User: The target is the Actinomyces Type VII secretion system protein EssD-like domain-containing protein.

Target sequence: MTGEYNPDLRNPLPNATYTVDGRFHYTTDGWARTVRLEVDRFDIVGDAFRSRAGHIQSKVNKYGSDLVAGTNKKYEGGHIVGHQFGGPPEEINMVAMLKEVNQNPRHNTMESYKKFEQEVADNPDGFNNLVIEFQYPDPVDPTKLTKTERVPEKFEVKWTDAAGEADSRPFENLPPQKQVGVN

Starting minibinder: LRLPDFVRRRVLRALAEMTRGHALRLVEITSVTYRRAAGRRVADARATLRSERPDAGPDIDAYYLLVRPVLDD

Computed backbone of the complex, before any changes:
Amino acid sequence: MTGEYNPDLRNPLPNATYTVDGRFHYTTDGWARTVRLEVDRFDIVGDAFRSRAGHIQSKVNKYGSDLVAGTNKKYEGGHIVGHQFGGPPEEINMVAMLKEVNQNPRHNTMESYKKFEQEVADNPDGFNNLVIEFQYPDPVDPTKLTKTERVPEKFEVKWTDAAGEADSRPFENLPPQKQVGVN
Amino acid sequence: LRLPDFVRRRVLRALAEMTRGHALRLVEITSVTYRRAAGRRVADARATLRSERPDAGPDIDAYYLLVRPVLDD
């Protein structure tokens, strides 16, 4: 295992289920957006286990630019399975996340995905059979997906705790003015 | 998985076209179901593939549900 990337995960196929490294199970939709991740555990393997892919993160960072144009908000390329857990560096394992979802905000008590991952790292036995599902907007033109349409509006992590009980945690991923849920 | 020869050939061609530009090796066709669409007979095929990148770190299995070759003459 030489730590090489797999280019086929950079542009994943649509309507596919991938098993990566025998443990990370990704599902793509008809527009090759990652809609689901399944994994038995988030065991820590450390930052040196894999190379990072900064150019892929820079690409994904830009998917949400139009959603936040003219504001102080920012999207970042966030790993679905964190790098410390051995998550692959390619786009199949990456979505655009609001900065306050992807990081620990300094002045905000809102729960971030990074804080969730820290909880898992601190007590991995409490988080089993994790499933993460991503909800994306319906494309305006189904034949032509835009970069903004690659940004999930929300996602939810589900797991089984140490007592065998189901639990879950949702994450809103739109800027506050877009989170009012017009349906 | 046992298939009539002409069905297997149509499914294999559709898989090859879909995976063009990827280094994925077909391992097996795991299921085929038949239906009619717009008066034509169609196969919905799923397959397992593996990475053919010997130096790649991540290993891949992939399944495809939307390979839908037309079977009519």

Expert: Every structure and binding outcome here comes from computation rather than experimental measurement.

User: After His22→Asp + Gly57→Val + Tyr64→Lys, how well is this binder predicted to bind?

Expert: Probably far less well, so the start remains the working design. Binder His22 originally rests against target Asp8 and Leu13, Gly57 makes a backbone hydrogen bond with target Glu4, and Tyr64 only grazes the surface. The variant has no reliable placement. Aspartate may repel target Asp8, but the substitutions' effects cannot be separated.

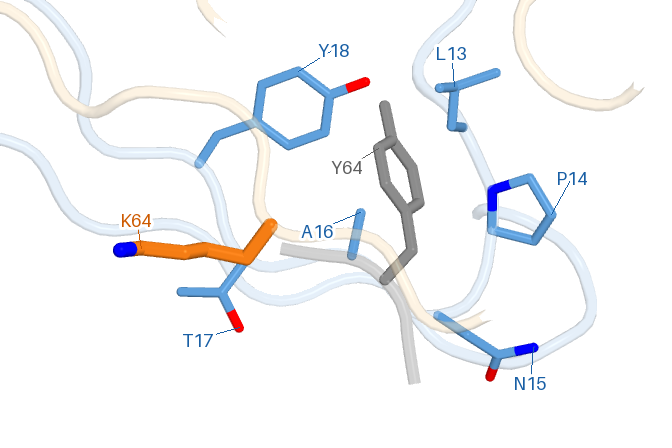
Tyr64→Lys is overlaid on the earlier pose near target Asn15 and Ala16, with the old side chain gray, the new orange and target residues blue. Here and below, any dashes link polar atoms that lie close in one sampled model; some don't hold up in repeat predictions, and the text doesn't count them.

User: True or false: Ser51→Leu is expected to bind less tightly than the working design.

Expert: True, predicted binding is far weaker, and it is dropped. Ser51, on the binder's second strand, just brushes target Asn6. Leucine yields no convincing complex, which suggests there is little room here.

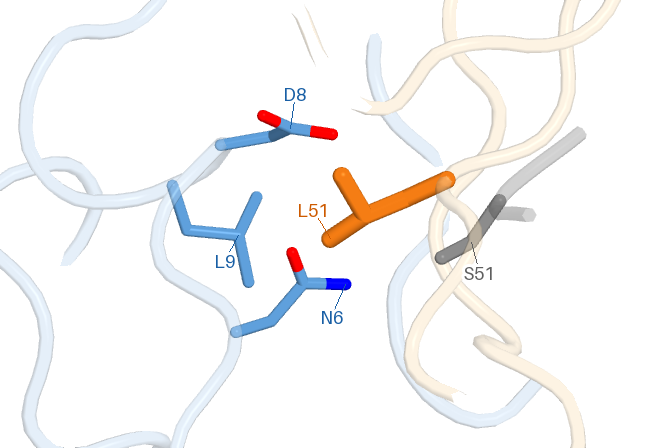
Ser51→Leu is overlaid on the earlier pose beside target Asn6, Asp8 and Leu9.

User: Does Arg53→Val + Ile60→Val + Ala62→Ile leave binding intact?

Expert: Yes, and predicted binding improves, making this the working design. Binder position 53 gives up its salt bridge to target Asp8 and lies against Asn6 and Pro7. Val60 keeps isoleucine's contacts with target Asn6, Leu9 and Tyr18, while binder Leu24 and Ser51 gain contacts with Asp8. On the third strand, Ile62 leans on target Tyr18, which alanine hardly reaches. Covering that ring may help, though this round does not isolate it.

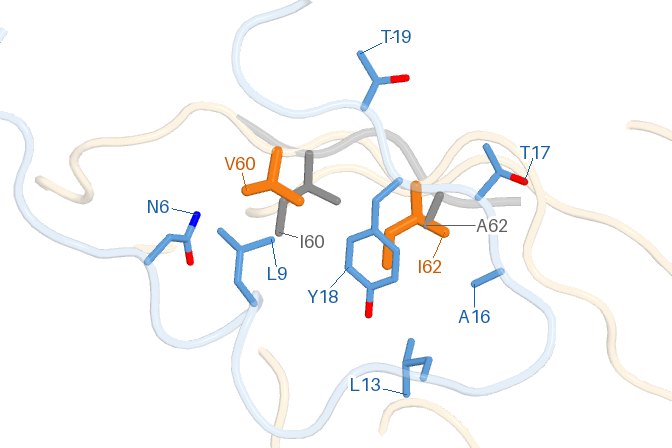
Ile60→Val + Ala62→Ile appear with target Asn6, Leu9 and Tyr18.

User: Is Tyr64→Glu worth synthesizing if my goal is tighter predicted binding?

Expert: Likely yes: it is predicted to bind better and is kept. This third-strand position retains its backbone hydrogen bond with target Thr17 but stops packing against it. The contacts do not explain the gain.

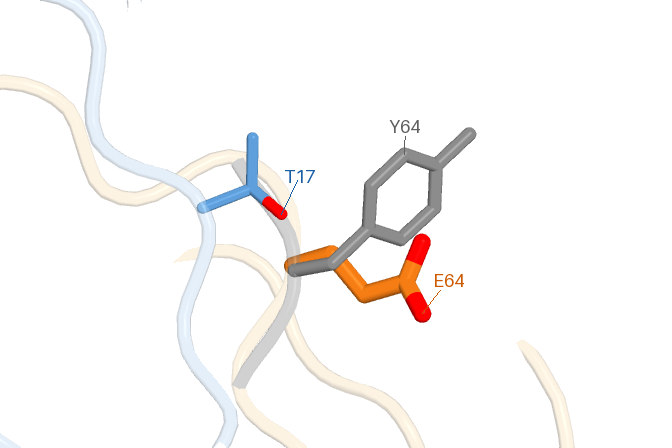
Tyr64→Glu is shown beside target Thr17.

User: Would Val53→Asn + Asp59→Leu + Val60→Lys bind better or worse than the working design?

Expert: Far worse in the prediction, so it is set aside. No dependable pose emerges. Beforehand, binder Val53 touches target Asn6 and Pro7, Asp59 bonds through its backbone to target Asp21, and Val60 nestles against target Leu9 and Tyr18. Burying lysine's charge in that hydrophobic patch is one possible cause.

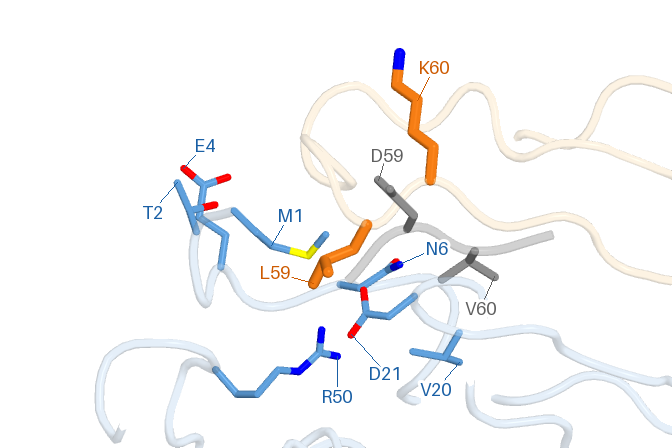
Asp59→Leu + Val60→Lys appear with target Asn6, Val20 and Asp21.

User: Could Tyr63→Val weaken the interaction?

Expert: Unlikely; it is expected to strengthen it and joins the working design. Either binder residue makes a backbone hydrogen bond with target Thr17. Valine's preference for strands might steady this pairing, but the contacts themselves show no reason.

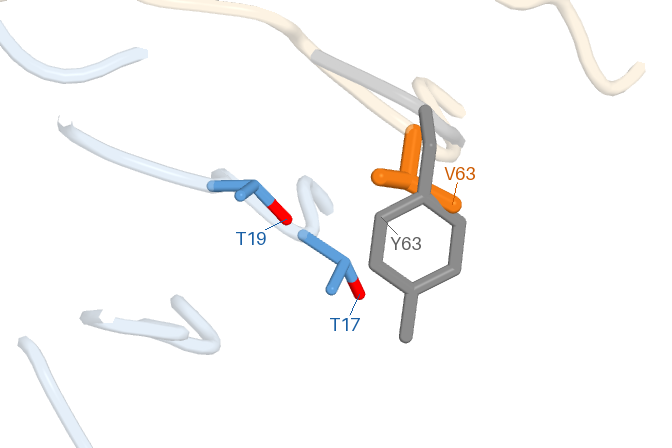
Tyr63→Val is shown with target Thr17 and Thr19.

User: How well is the binder expected to bind after Ser51→Phe + Asp61→Leu + Leu66→Met?

Expert: Probably much less well, and none is kept. In the working design, Ser51 hydrogen-bonds to target Asn6 and Asp8, while Asp61 and Leu66 pair with the backbones of target Thr19 and Asn15. The variant cannot be placed with confidence. Crowding by phenylalanine would fit the earlier leucine result at 51, although the other substitutions may contribute.

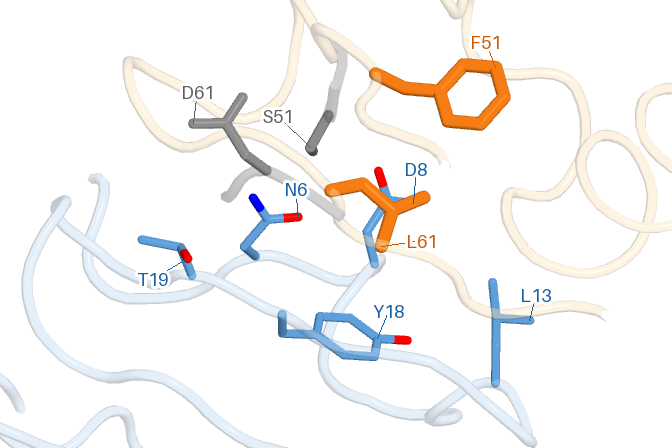
Ser51→Phe + Asp61→Leu are overlaid on the earlier pose near target Asn6, Asp8 and Thr19.

User: True or false: Ile62→Arg + Glu64→Leu + Leu65→Asn is modelled as binding less tightly than the working design.

Expert: True, by a large predicted margin, so it is discarded. Binder Ile62 and Leu65 normally cover target Tyr18 and Leu13. Charged or polar replacements plausibly suit those surfaces poorly, but there is no trustworthy pose to confirm it.

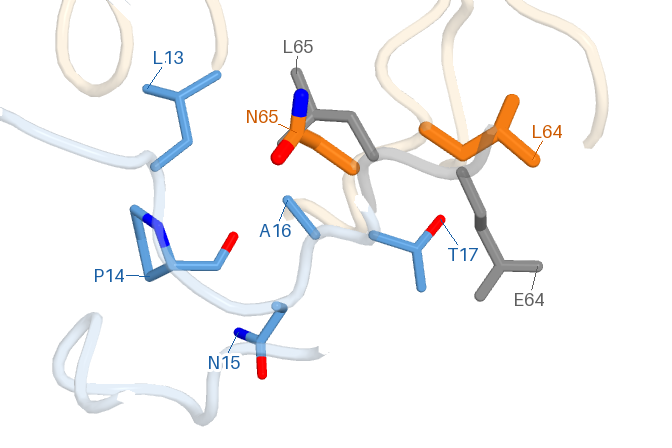
Glu64→Leu + Leu65→Asn appear along target Leu13 through Thr17.

User: Does Ile62→Leu leave binding intact?

Expert: No, it impairs predicted binding, and isoleucine stays. Leucine gains a backbone hydrogen bond with target Thr19 but loses the contact with Tyr18, and binder Ser51 loses its bond to target Asn6. The two side chains are equal in size, so shape probably matters: isoleucine branches nearer the backbone, which suits a strand.

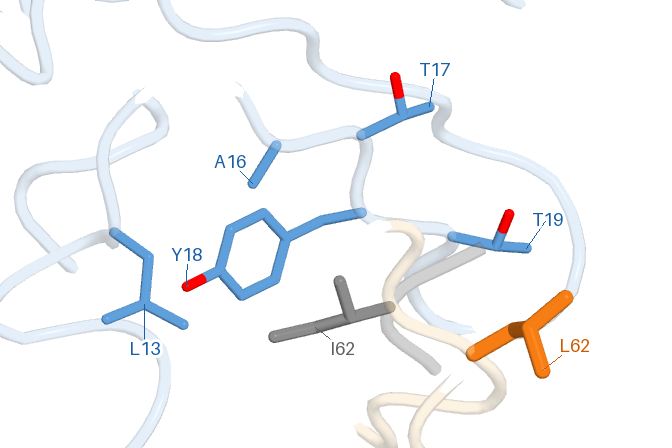
Ile62→Leu is shown with target Tyr18 and Thr19.

User: Is His22→Gln + Ser51→Lys worth making, judging by its predicted binding?

Expert: No, it is expected to bind far worse and is not adopted. Gln22 preserves histidine's contacts with target Asp8 and Leu13, and Lys51 trades serine's hydrogen bonds for a salt bridge to Asp8. However, binder Ala23 and Leu24 lose their hold on that aspartate. The long lysine may displace more than its charge pairing repays.

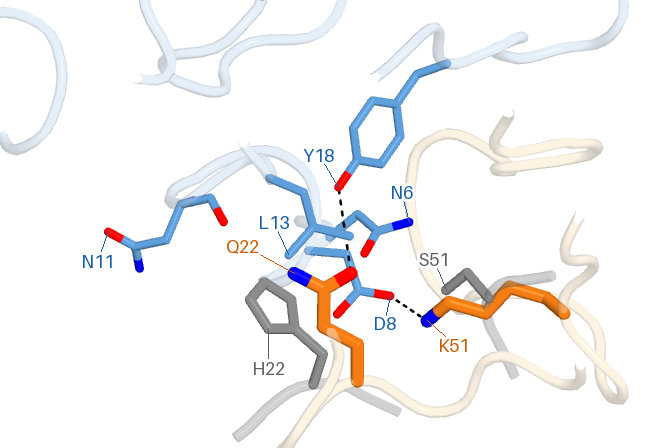
His22→Gln + Ser51→Lys appear with target Asn6, Asp8 and Leu13.

User: Would Leu24→His bind better or worse?

Expert: Worse than the working design, as modelled, so leucine remains. On the binder's first strand, Leu24 touches target Asp8. Histidine hydrogen-bonds to target Asp8 and Tyr18 and also reaches Leu13. These added contacts do not explain the decline, though stripping water from a polar ring may be costly.

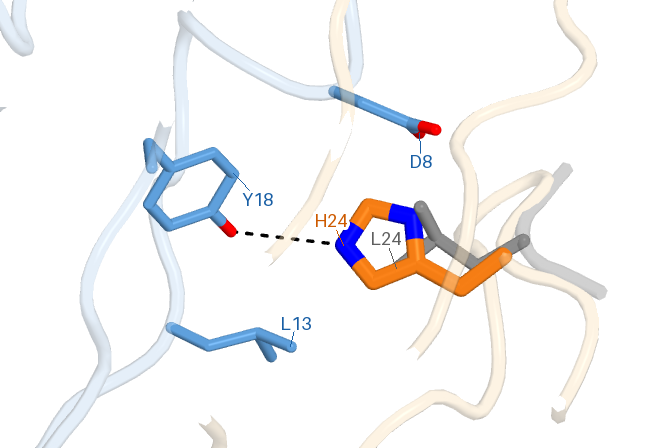
Leu24→His is shown with target Asp8, Leu13 and Tyr18.

User: Could His22→Tyr + Asp55→His + Asp61→Ile weaken the interaction?

Expert: Yes, weakening is predicted, and the working design stands. Tyr22 keeps target Asp8 and Leu13 and adds a bond to the Asn11 backbone, while binder position 55 stays peripheral. Position 61 exchanges its backbone bond with target Thr19 for contact with Leu9. The whole binder shifts, making blame hard to assign.

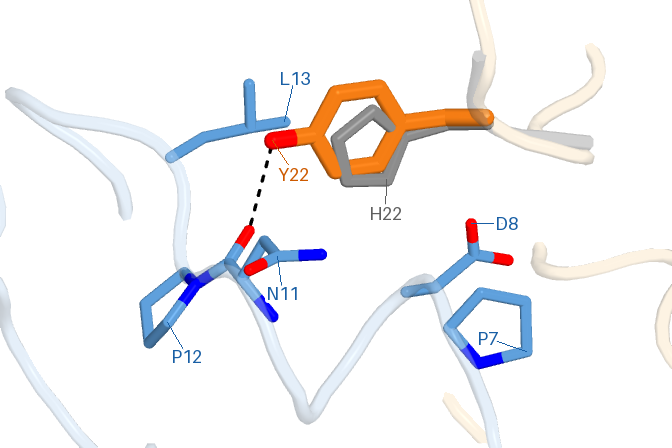
His22→Tyr appears beside target Asp8, Asn11 and Leu13.

User: After His22→Thr + Ser51→Tyr, how well is it predicted to bind?

Expert: Probably far less well, so neither carries forward. Thr22 keeps target Asp8 but no longer reaches Leu13. Tyr51 still hydrogen-bonds to target Asn6 and Asp8, yet binder Val53 and Ala56 lose their packing around Asn6. The bulky ring may push that loop away.

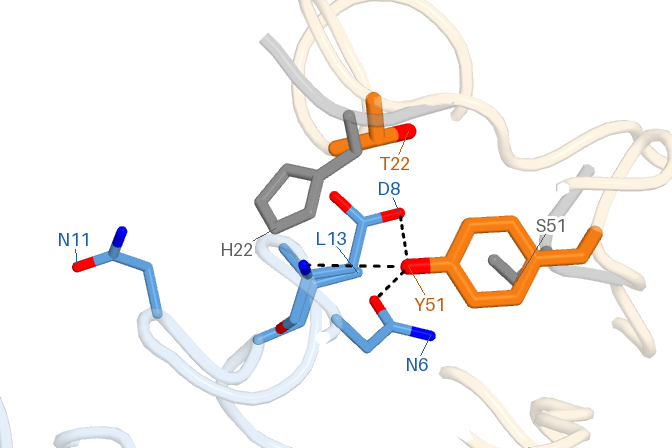
His22→Thr + Ser51→Tyr are shown with target Asn6, Asp8 and Leu13.

User: True or false: Asp59→Arg is expected to bind less tightly than the working design.

Expert: False; predicted binding is roughly equal, and Asp59 stays. Arginine keeps this loop position's backbone bonds to target Asp21 and adds packing against it. Reversing the charge brings no clear benefit, suggesting that the backbone does the work.

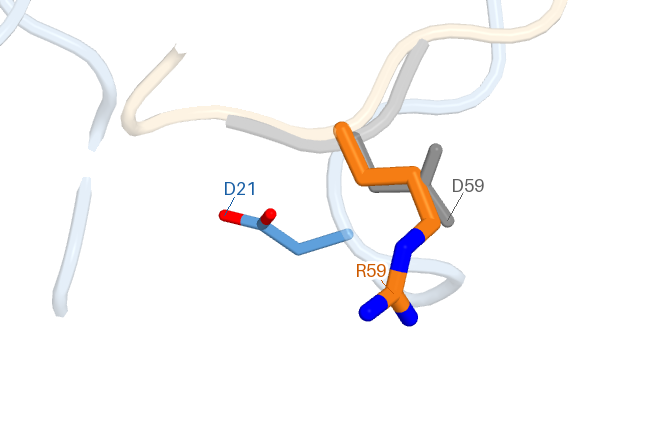
Asp59→Arg appears beside target Asp21.

User: Does Val53→Arg + Val60→Ile leave binding intact?

Expert: Yes, and computed binding improves, so both starting residues return to the working design. Arg53 restores the salt bridge to target Asp8, and Ile60 reaches Asp8 as well as Asn6, Leu9 and Tyr18. Binder Asp61 gains contacts with target Thr19 and Asp21. Together these apparently outweigh losing Ser51's hydrogen bonds and Leu24's packing.

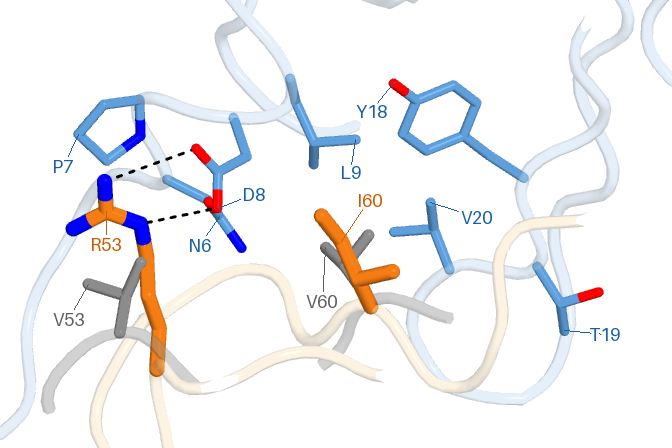
Val53→Arg + Val60→Ile are shown with target Pro7, Asp8, Leu9 and Tyr18.

User: Is Asp61→Asn worth synthesizing for a gain in predicted affinity?

Expert: Probably not; modelled binding looks unchanged, and Asp61 is retained. Both residues pair with target Thr19 and hydrogen-bond to the backbones of Asp21 and Gly22, so the charge seems dispensable.

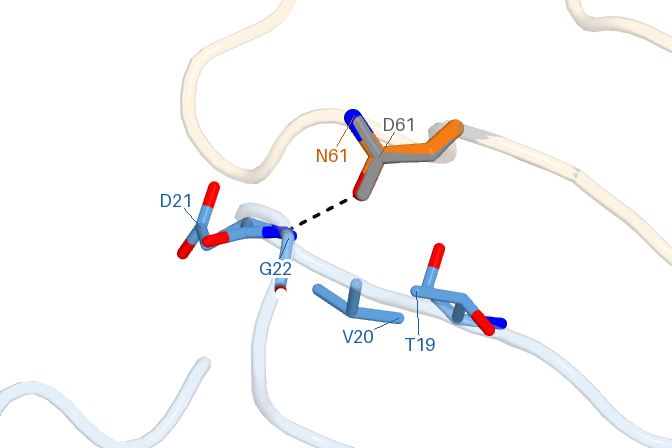
Asp61→Asn appears with target Thr19, Asp21 and Gly22.

User: Which design is best overall?

Expert: The one left after Val53→Arg + Val60→Ile. It differs from the start by Ala62→Ile + Tyr63→Val + Tyr64→Glu and is predicted to bind far better, with a confidently modelled interface.

Final sequence: LRLPDFVRRRVLRALAEMTRGHALRLVEITSVTYRRAAGRRVADARATLRSERPDAGPDIDIVELLVRPVLDD

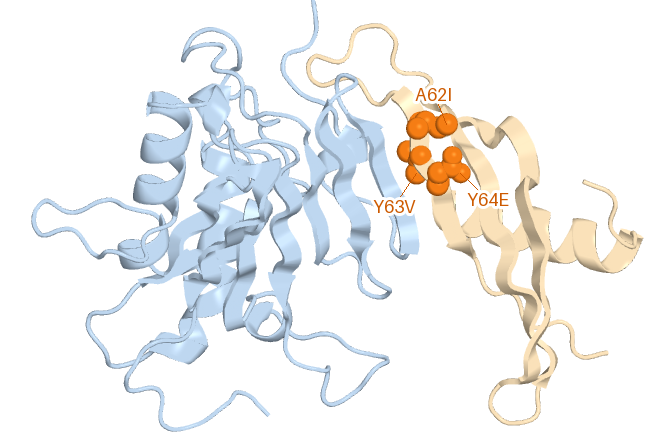
The whole final complex shows the target in pale blue and the binder in pale orange, with side chains that differ from the start as orange spheres.

User: What does this target want from a binder?

Expert: The predictions favor a binder strand, residues 61 to 66, pairing with the backbones of target Thr19, Thr17 and Asn15. It does best with aspartate or asparagine at 61, beta-branched isoleucine and valine at 62 and 63, and glutamate rather than tyrosine at 64. Hydrophobic Pro58, Ile60, Val63 and Leu65 cover the patch formed by target Leu9, Tyr18 and Leu13. Around target Asp8, the favored binder offers Arg53's positive charge, His22's ring and Ala23's backbone, with a small serine at 51.

They disfavor bulk at binder position 51, histidine at 24 and leucine at 62. Charged or polar residues at 60, 62 and 65 also look risky, though that evidence comes only from combined substitutions.